# Fitting a nanobody to the strands of a DUF5753 protein

A threonine on a β-strand, offering both its hydroxyl and its backbone for hydrogen bonds, was the most distinctive residue of this site. The target was a DUF5753 domain-containing protein from Frigoribacterium, possibly just one domain of it, and the binder was a 113-residue nanobody. All structures and effects here came from a structure prediction model, and real binding may differ.

Target sequence: MSSMESLESQVRALGLGHLNYVIGDPEASKPYALVIAKKAEIWTTFFVDERGLVEEQSVRTYGDQEAASADFIRLLRNMARIAEIDAELAARRRAAGQS

Starting nanobody: DVQLVESGGGLVQPGGSLRLSCAASESTIRILAMAWYRQGPGEQRELVAVINSDGSANYADSVKGRFTISRDNAKNMVYLLMSNLRPEDTAVYYCNRPLRTPWGQGTQVTVSS

A model of the two together, with the target as the first chain:
């Protein structure tokens, strides 16, 4: 089983398979996706913006696949957490009359 | 757009050292990961080193232990210190963002006795 197949399985086992991500395509342009890929021997993660372009501030590189995969999962969990926080804040704004 | 200018290349003997510089036109480079690539004669472009915005660095296996990437955000500079150079390190070296194309003009490094 390749390490990328293992990462996909791990993401799904953690209940994160519904999030917007791409594994293994360094040329990914799927809007709003978190991407993990190997580009020119170096592992990278990056976010794709609404236009399908790499958000350059988000680019991070890693010395090996294990480090990249661990951070990719951490970033996916952060995406899920942010969605929960945003939902909570929106509910608080409605209750407080803020817009 | 950020303009990037590479410099510091030259002719050096095997085992020698050389420091390449990458000057950025704007301070926005400070929040970006930055990279050095190289392309040898008749070869494909190769990513050799990346420095993340937090200063952590990663290297291609072919240069680990011999090359050091660094940044000076006050001067909008990125550097590549190359040590223990080998003939196979002969290439045009390019500074760019890790996922960005096209390349700048580059700086030639030639390792020959």
């Amino acid at each position: 089983m390749s390490s990328m197949e293992s990462l996909e399985s791990q993401v799904r086992a953690l209940g994160l398979g519904h999030l917007n991500y791409v594994i293994g395509d360094p040329e990914a342009s799927k809007p709003y996706a978190l991407v993990i890929a190997k580009k020119a021997e170096i592992w990278t993660t990056f976010f794709v913006d609404e236009r399908g372009l790499v958000e350059e501030q988000s680019v991070r590189t890693y010395g090996d696949q294990e480090a990249a995969s661990a951070d990719f999962i951490r970033l996916l969990r952060n995406m899920a957490r942010i969605a929960e926080i945003d939902a909570e804040l929106a509910a608080r704004r409605r209750a407080a009359g803020q817009s | 757009d950020v303009q990037l200018v590479e410099s510091g290349g030259g002719l050096v003997q095997p085992g020698g050292s050389l420091r390449l510089s990458c000057a950025a036109s704007e301070s926005t480079i400070r929040i970006l990961a930055m990279a050095w690539y190289r392309q040898g004669p008749g070869e494909q472009r190769e990513l050799v080193a990346v420095i993340n915005s937090d200063g952590s660095a990663n290297y291609a296996d072919s240069v680990k232990g011999r090359f050091t990437i660094s940044r000076d955000n006050a001067k909008n500079m990125v550097y590549l210190l190359m040590s223990n150079l080998r003939p196979e390190d002969t290439a045009v070296y390019y500074c760019n963002r890790p996922l960005r194309t096209p390349w700048g003009q580059g700086t030639q490094v030639t390792v020959s006795s």

Positions are numbered sequentially along each chain, without an antibody numbering scheme. The threonine was the target's T61, contacted by the nanobody's CDR2 loop, while CDR1 and CDR3 lay against the target's E56, Q57 and V59. Each trial made one or more replacements in the running best, initially the starting nanobody, and was compared with it.

## CDR2 and the strand around T61

Trial 1 changed V to Y at position 50, N to S at 52, D to E at 54 and R to E at 97. The set was predicted to destabilize the complex severely and was discarded. The binder's V50 had rested on the target's I42 and T61, while N52 had hydrogen-bonded to T61. Binder D54 had formed a salt bridge with the target's R60, and binder R97 had lain against the target's E56. The variant could not be placed reliably, so its contacts were unknown. Crowding by tyrosine, the shorter reach of serine and a negative charge beside E56 were all plausible causes.

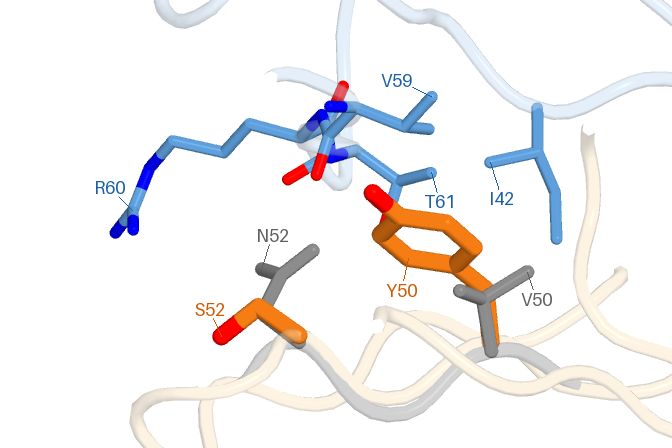
V to Y at 50 and N to S at 52, overlaid on the earlier pose near the target's I42, V59, R60 and T61, with old side chains gray, new ones orange and target residues blue. Only one of the repeated predictions is pictured each time, with dashes for its possible hydrogen bonds; the discussion ignores those that don't recur across predictions.

Trial 2 combined L to Q at position 32, D to Q at 54, N to T at 58 and R to S at 100. A large predicted destabilization followed. The binder's L32 had packed against the target's E56 and Q57, and its N58 had hydrogen-bonded to the target's T61 and G63. The replacements also removed the charges behind the salt bridges from binder D54 to target R60 and from binder R100 to target E56. With no dependable pose, the loss could not be assigned to any one change.

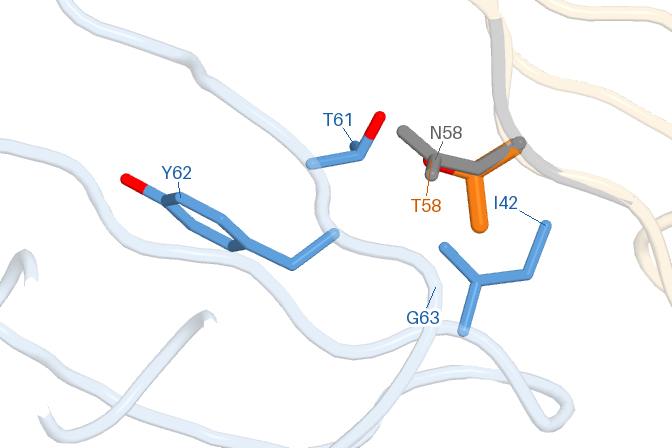
N to T at position 58, overlaid on the earlier pose beside the target's I42, T61, Y62 and G63.

In trial 3, N to I at position 58 alone was predicted to destabilize the complex. Asparagine had bonded to the target's T61 side chain and to the backbone of T61 and G63. Isoleucine packed against I42, T61, Y62 and G63, but its hydrocarbon side chain could not make those bonds. The binder's L32, L47 and N52 also lost touch with the target's Q57, A40 and R60, respectively. Packing apparently could not compensate for leaving polar groups without a partner, and N58 stayed.

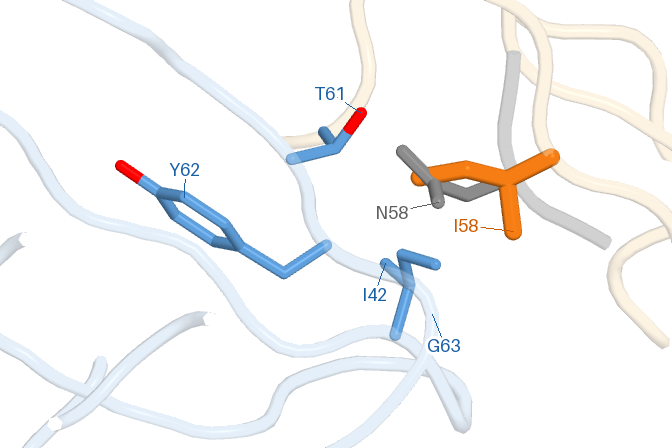
N to I at position 58, with the target's I42, T61, Y62 and G63.

## The helical edge at E56 and Q57

Trial 4 changed L to F at position 32, in CDR1, and the prediction was a less stable complex. Both side chains lay against the target's E56 and Q57, so the larger ring gained no new partner. The contacts did not explain the decline, and leucine was retained.

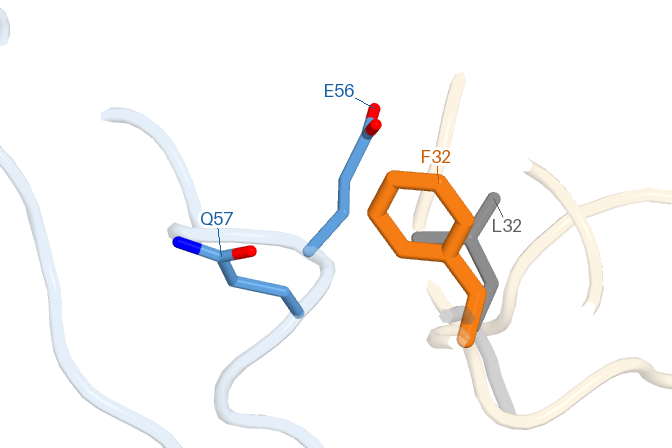
L to F at position 32, with the target's E56 and Q57.

R to Y at position 97, in CDR3, made up trial 5 and was predicted to destabilize the complex. Arginine had packed against the target's E56, and the tyrosine variant had no trustworthy pose. A flexible, positive side chain probably suited this acidic neighbour better than a neutral ring did.

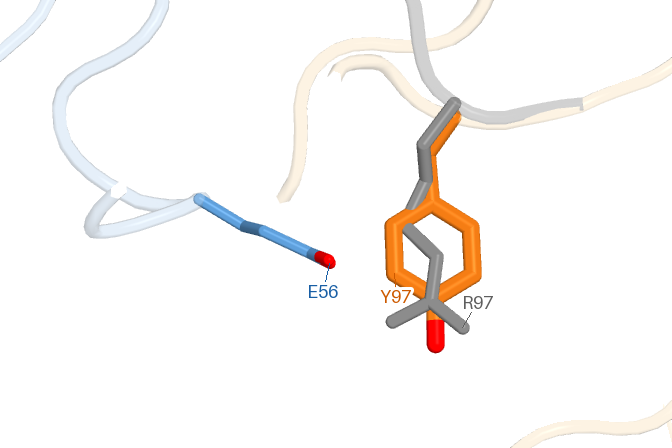
R to Y at position 97, overlaid on the earlier pose beside the target's E56.

## Polar partners for T61, R60 and E56

Trial 6 changed N to D at position 52, which was predicted to destabilize the complex greatly. The binder's N52 had touched the target's R60 and hydrogen-bonded to both the backbone and side chain of T61. No reliable pose emerged for the variant. Aspartate has almost the same shape as asparagine, but it is charged and its side chain normally cannot donate a hydrogen bond. The result suggested that the amide mattered more than any attraction to nearby R60.

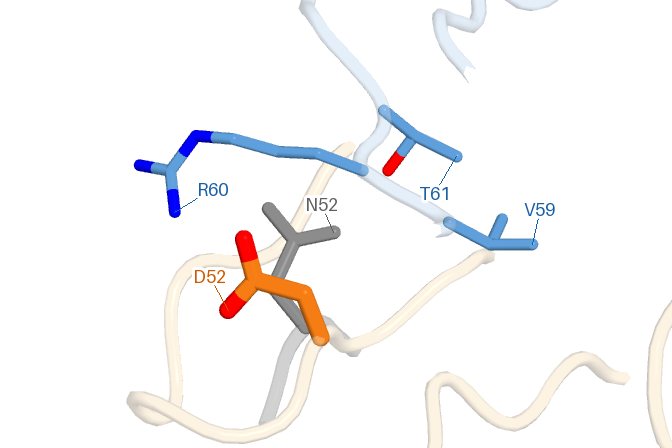
N to D at position 52, overlaid on the earlier pose near the target's V59, R60 and T61.

Trial 7 put N to Y at the same position, and the modelled complex was again far less stable. Its arrangement was too uncertain to read contacts from. Tyrosine can donate a hydrogen bond, but its hydroxyl sits at the end of a long ring, probably beyond where the target's T61 could use it. Together, these trials pointed to a need for a short, neutral amide.

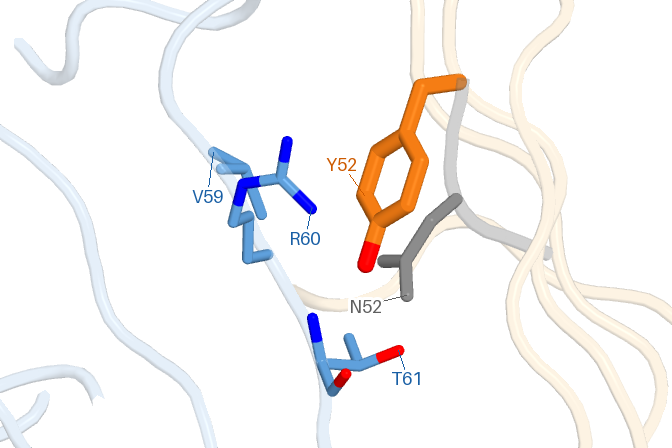
N to Y at position 52, with the target's V59, R60 and T61.

For trial 8, R to K at position 100 left predicted stability essentially unchanged. Lysine preserved the salt bridge to the target's E56, although the binder's R97 lost its packing against that residue. The two positive side chains seemed interchangeable here, and the running best kept arginine.

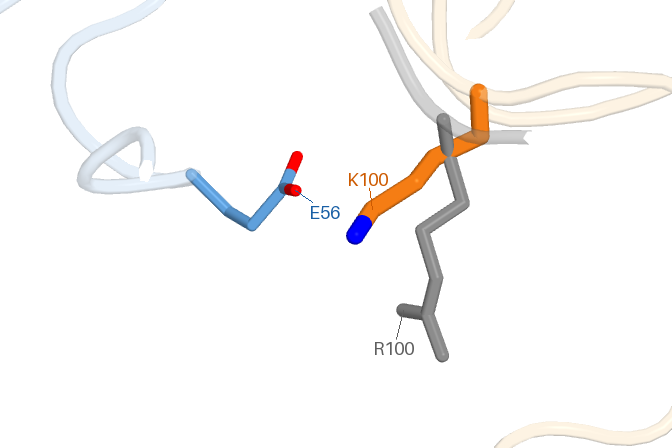
R to K at position 100, with the target's E56.

## The CDR2 face from I42 to G63

Trial 9 brought together L to M at position 32, V to Y at 50, S to N at 56 and N to R at 58. These were predicted to destabilize the complex sharply. The binder's S56 had only grazed the target's R60, whereas V50 and N58 had both sat against T61. Much larger residues at those two positions may have crowded the strand, but the variant lacked a reliable pose and no replacement was isolated.

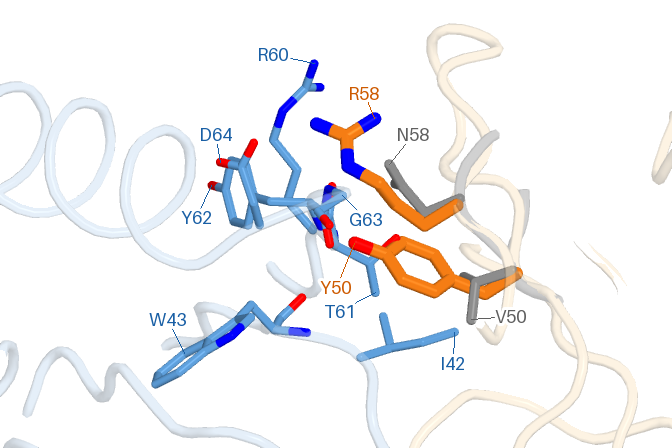
N to R at 58 and V to Y at 50, overlaid on the earlier pose near the target's I42, W43 and R60 through D64.

Trial 10 changed D to K at position 54, S to Q at 56, N to Q at 58 and R to H at 97. Predicted stability fell steeply, and the binder could not be positioned with confidence. Lysine put a positive charge where aspartate had paired with the target's R60, and histidine largely removed the charge beside the target's E56. Glutamine at 58 kept an amide but lengthened its reach, possibly overshooting the target's T61 and G63. Any of these could have contributed.

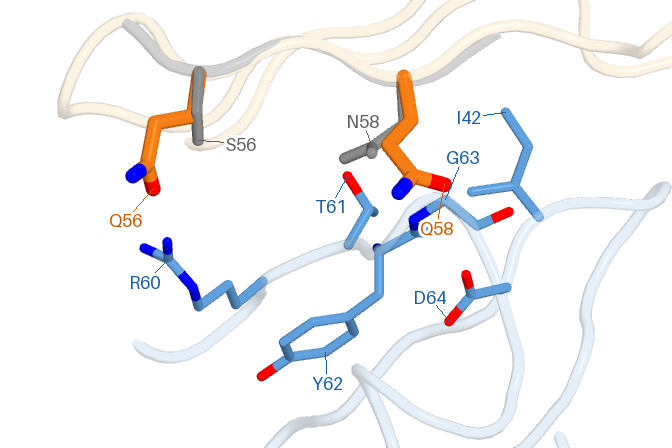
N to Q at 58 and S to Q at 56, overlaid on the earlier pose near the target's I42 and R60 through D64.

In trial 11, the single replacement D to W at position 54 was predicted to destabilize the complex heavily. It exchanged the small acidic partner of the target's R60 for a bulky neutral ring, and no credible pose remained. The lost salt bridge was a likely cause, though added bulk could also have mattered. The starting nanobody was still the running best.

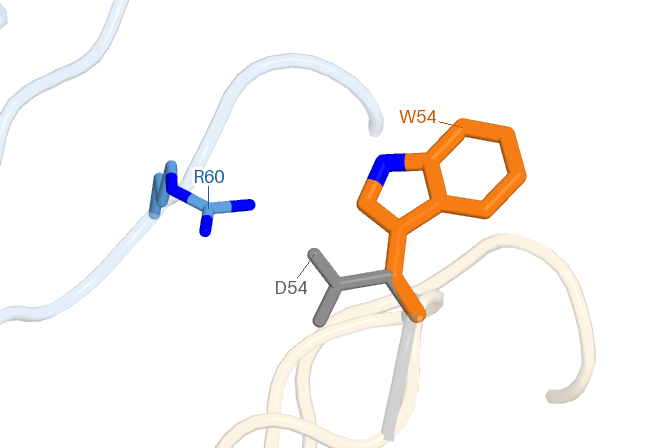
D to W at position 54, overlaid on the earlier pose beside the target's R60.

## The surface around V59

Trial 12 changed P to Y at position 98, in CDR3, and was predicted to stabilize the complex. Proline had touched only the target's V59. Tyrosine packed against T44, V59 and T61, and hydrogen-bonded to T44 and the backbone of K39. Its ring and hydroxyl appeared well matched to a surface mixing nonpolar and polar groups. Although the binder's L99 lost contact with the target's F46, this variant became the running best.

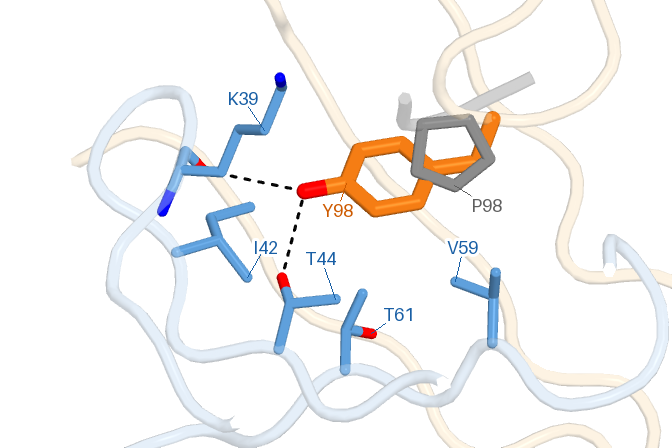
P to Y at position 98, with the target's K39, I42, T44, V59 and T61.

Trial 13 added A to L at position 33, N to Y at 52, S to T at 56 and N to K at 58. The combination was predicted to destabilize the complex greatly and was dropped. The binder's A33 and S56 had only brushed the target's V59 and R60, but both asparagines had hydrogen-bonded to T61. The variant's pose was unresolved. Tyrosine at 52 had already been damaging alone, making it a likely contributor.

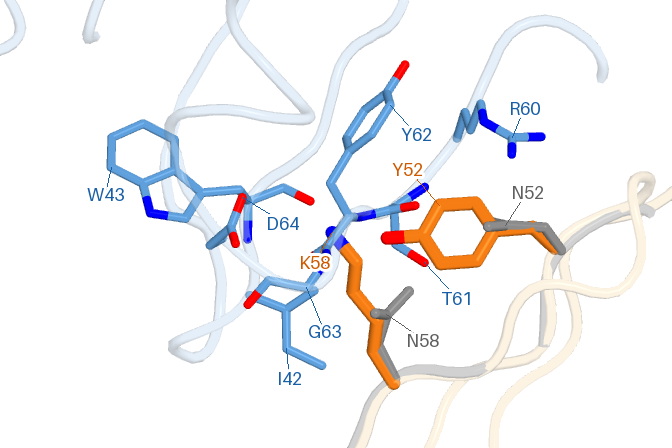
N to K at 58 and N to Y at 52, overlaid on the earlier pose near the target's I42, W43 and R60 through D64.

Trial 14 changed I to L at position 29, I to R at 31, A to V at 33 and L to F at 99. Together they were predicted to stabilize the complex, and all four were carried forward. The binder's L99 had by then packed only against the target's K39, while F99 also reached T44, F46, V54 and V59. Valine at 33 settled against V59, which alanine had scarcely reached. Position 29 made no consistent contact before or after, R31 touched the target's Q57 less than isoleucine had, and binder R100 loosened from target E56. Fuller hydrophobic packing was a reasonable explanation, though no replacement was tested separately.

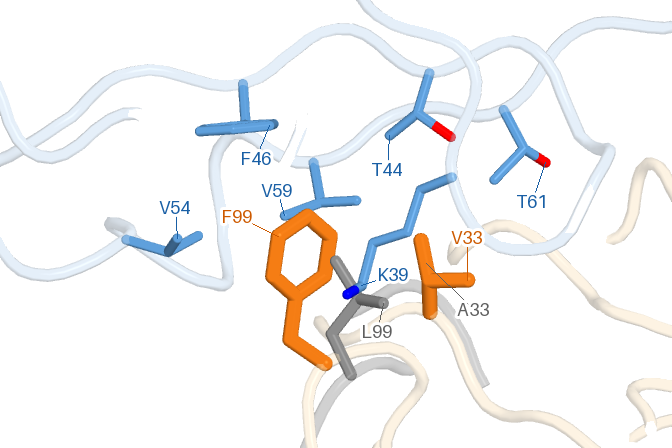
L to F at 99 and A to V at 33, with the target's K39, T44, F46, V54, V59 and T61.

## CDR3, CDR1 and the region around E56

With R to G at position 100, trial 15 gave a complex predicted to be more stable, and it became the running best. The arginine had by now been only skimming the target's E56, and glycine made no lasting contact. The binder's F99 gained packing against E56 while losing it against T44. Removing a long, little-used side chain may have let the loop settle, a benefit that need not have applied while the salt bridge was intact.

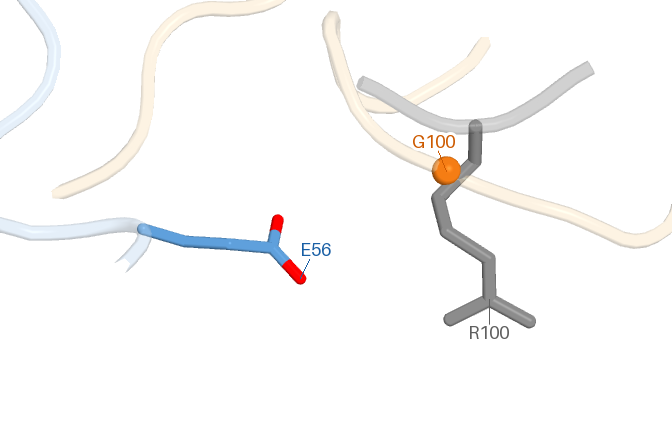
R to G at position 100, with the target's E56.

Trial 16 combined V to S at position 33, S to W at 56, N to D at 58 and F to G at 99. The model predicted a large destabilization and gave no dependable pose. The binder lost the valine against the target's V59, the amide bonded to T61 and G63, and the ring covering F46 and its neighbours. It also gained bulk near the target's R60. These possible causes could not be separated, and the set was discarded.

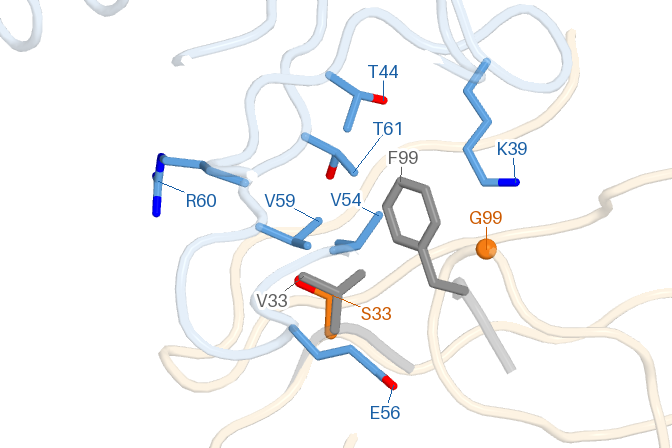
F to G at 99 and V to S at 33, overlaid on the earlier pose near the target's K39, T44, V54, E56, V59, R60 and T61.

Trial 17 repeated L to F at position 32, this time with no appreciable change in predicted stability. Leucine had packed against the target's E56 and Q57, while phenylalanine kept only E56, and leucine stayed. The contrast with trial 4 suggested that a replacement's effect depended on the surrounding binder, though the contacts did not show why.

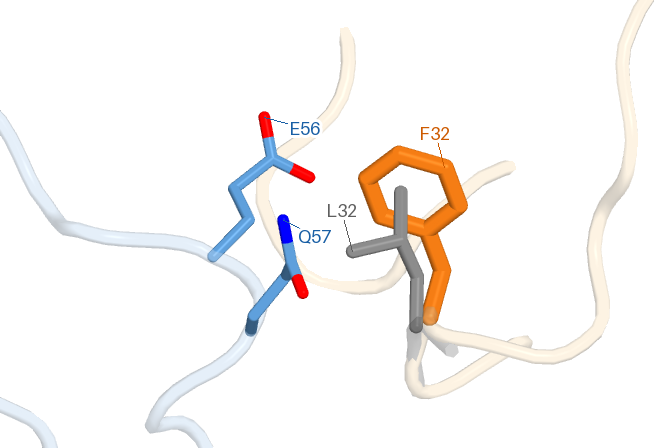
L to F at position 32, shown with the target's E56 and Q57.

## The whole interface

The best design overall came from trial 15 and carried L29, R31, V33, Y98, F99 and G100. Its complex was predicted to be far more stable than the starting one, with a confidently modelled interface.

Final nanobody: DVQLVESGGGLVQPGGSLRLSCAASESTLRRLVMAWYRQGPGEQRELVAVINSDGSANYADSVKGRFTISRDNAKNMVYLLMSNLRPEDTAVYYCNRYFGTPWGQGTQVTVSS

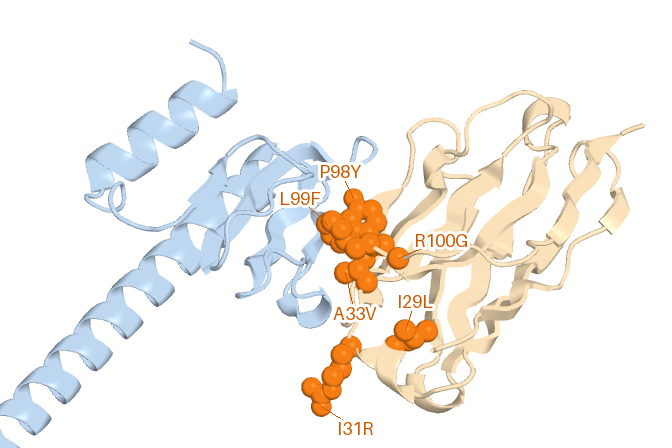
The whole final complex, with the target pale blue, the binder pale orange and side chains that differ from the start as orange spheres.

The predictions favored short, neutral amides at binder positions 52 and 58 for the target's T61 and G63. They also favored keeping acidic D54 opposite the target's R60 and positive R97 beside its E56, with which R97 formed a salt bridge in the final model. The binder's L32, L47 and V50 supplied nonpolar packing around these polar contacts.

The room for improvement lay mainly around the target's V59. Tyrosine at binder position 98 provided both packing and hydrogen bonds to the target's T44 and K39 backbone. Phenylalanine at 99 and valine at 33 were favored as part of a group, and in that setting glycine was preferred to arginine at 100. The predictions argued against replacing either CDR2 asparagine, putting bulky rings at 52 or 54, or giving up the charges facing the target's R60 and E56 from positions 54 and 97.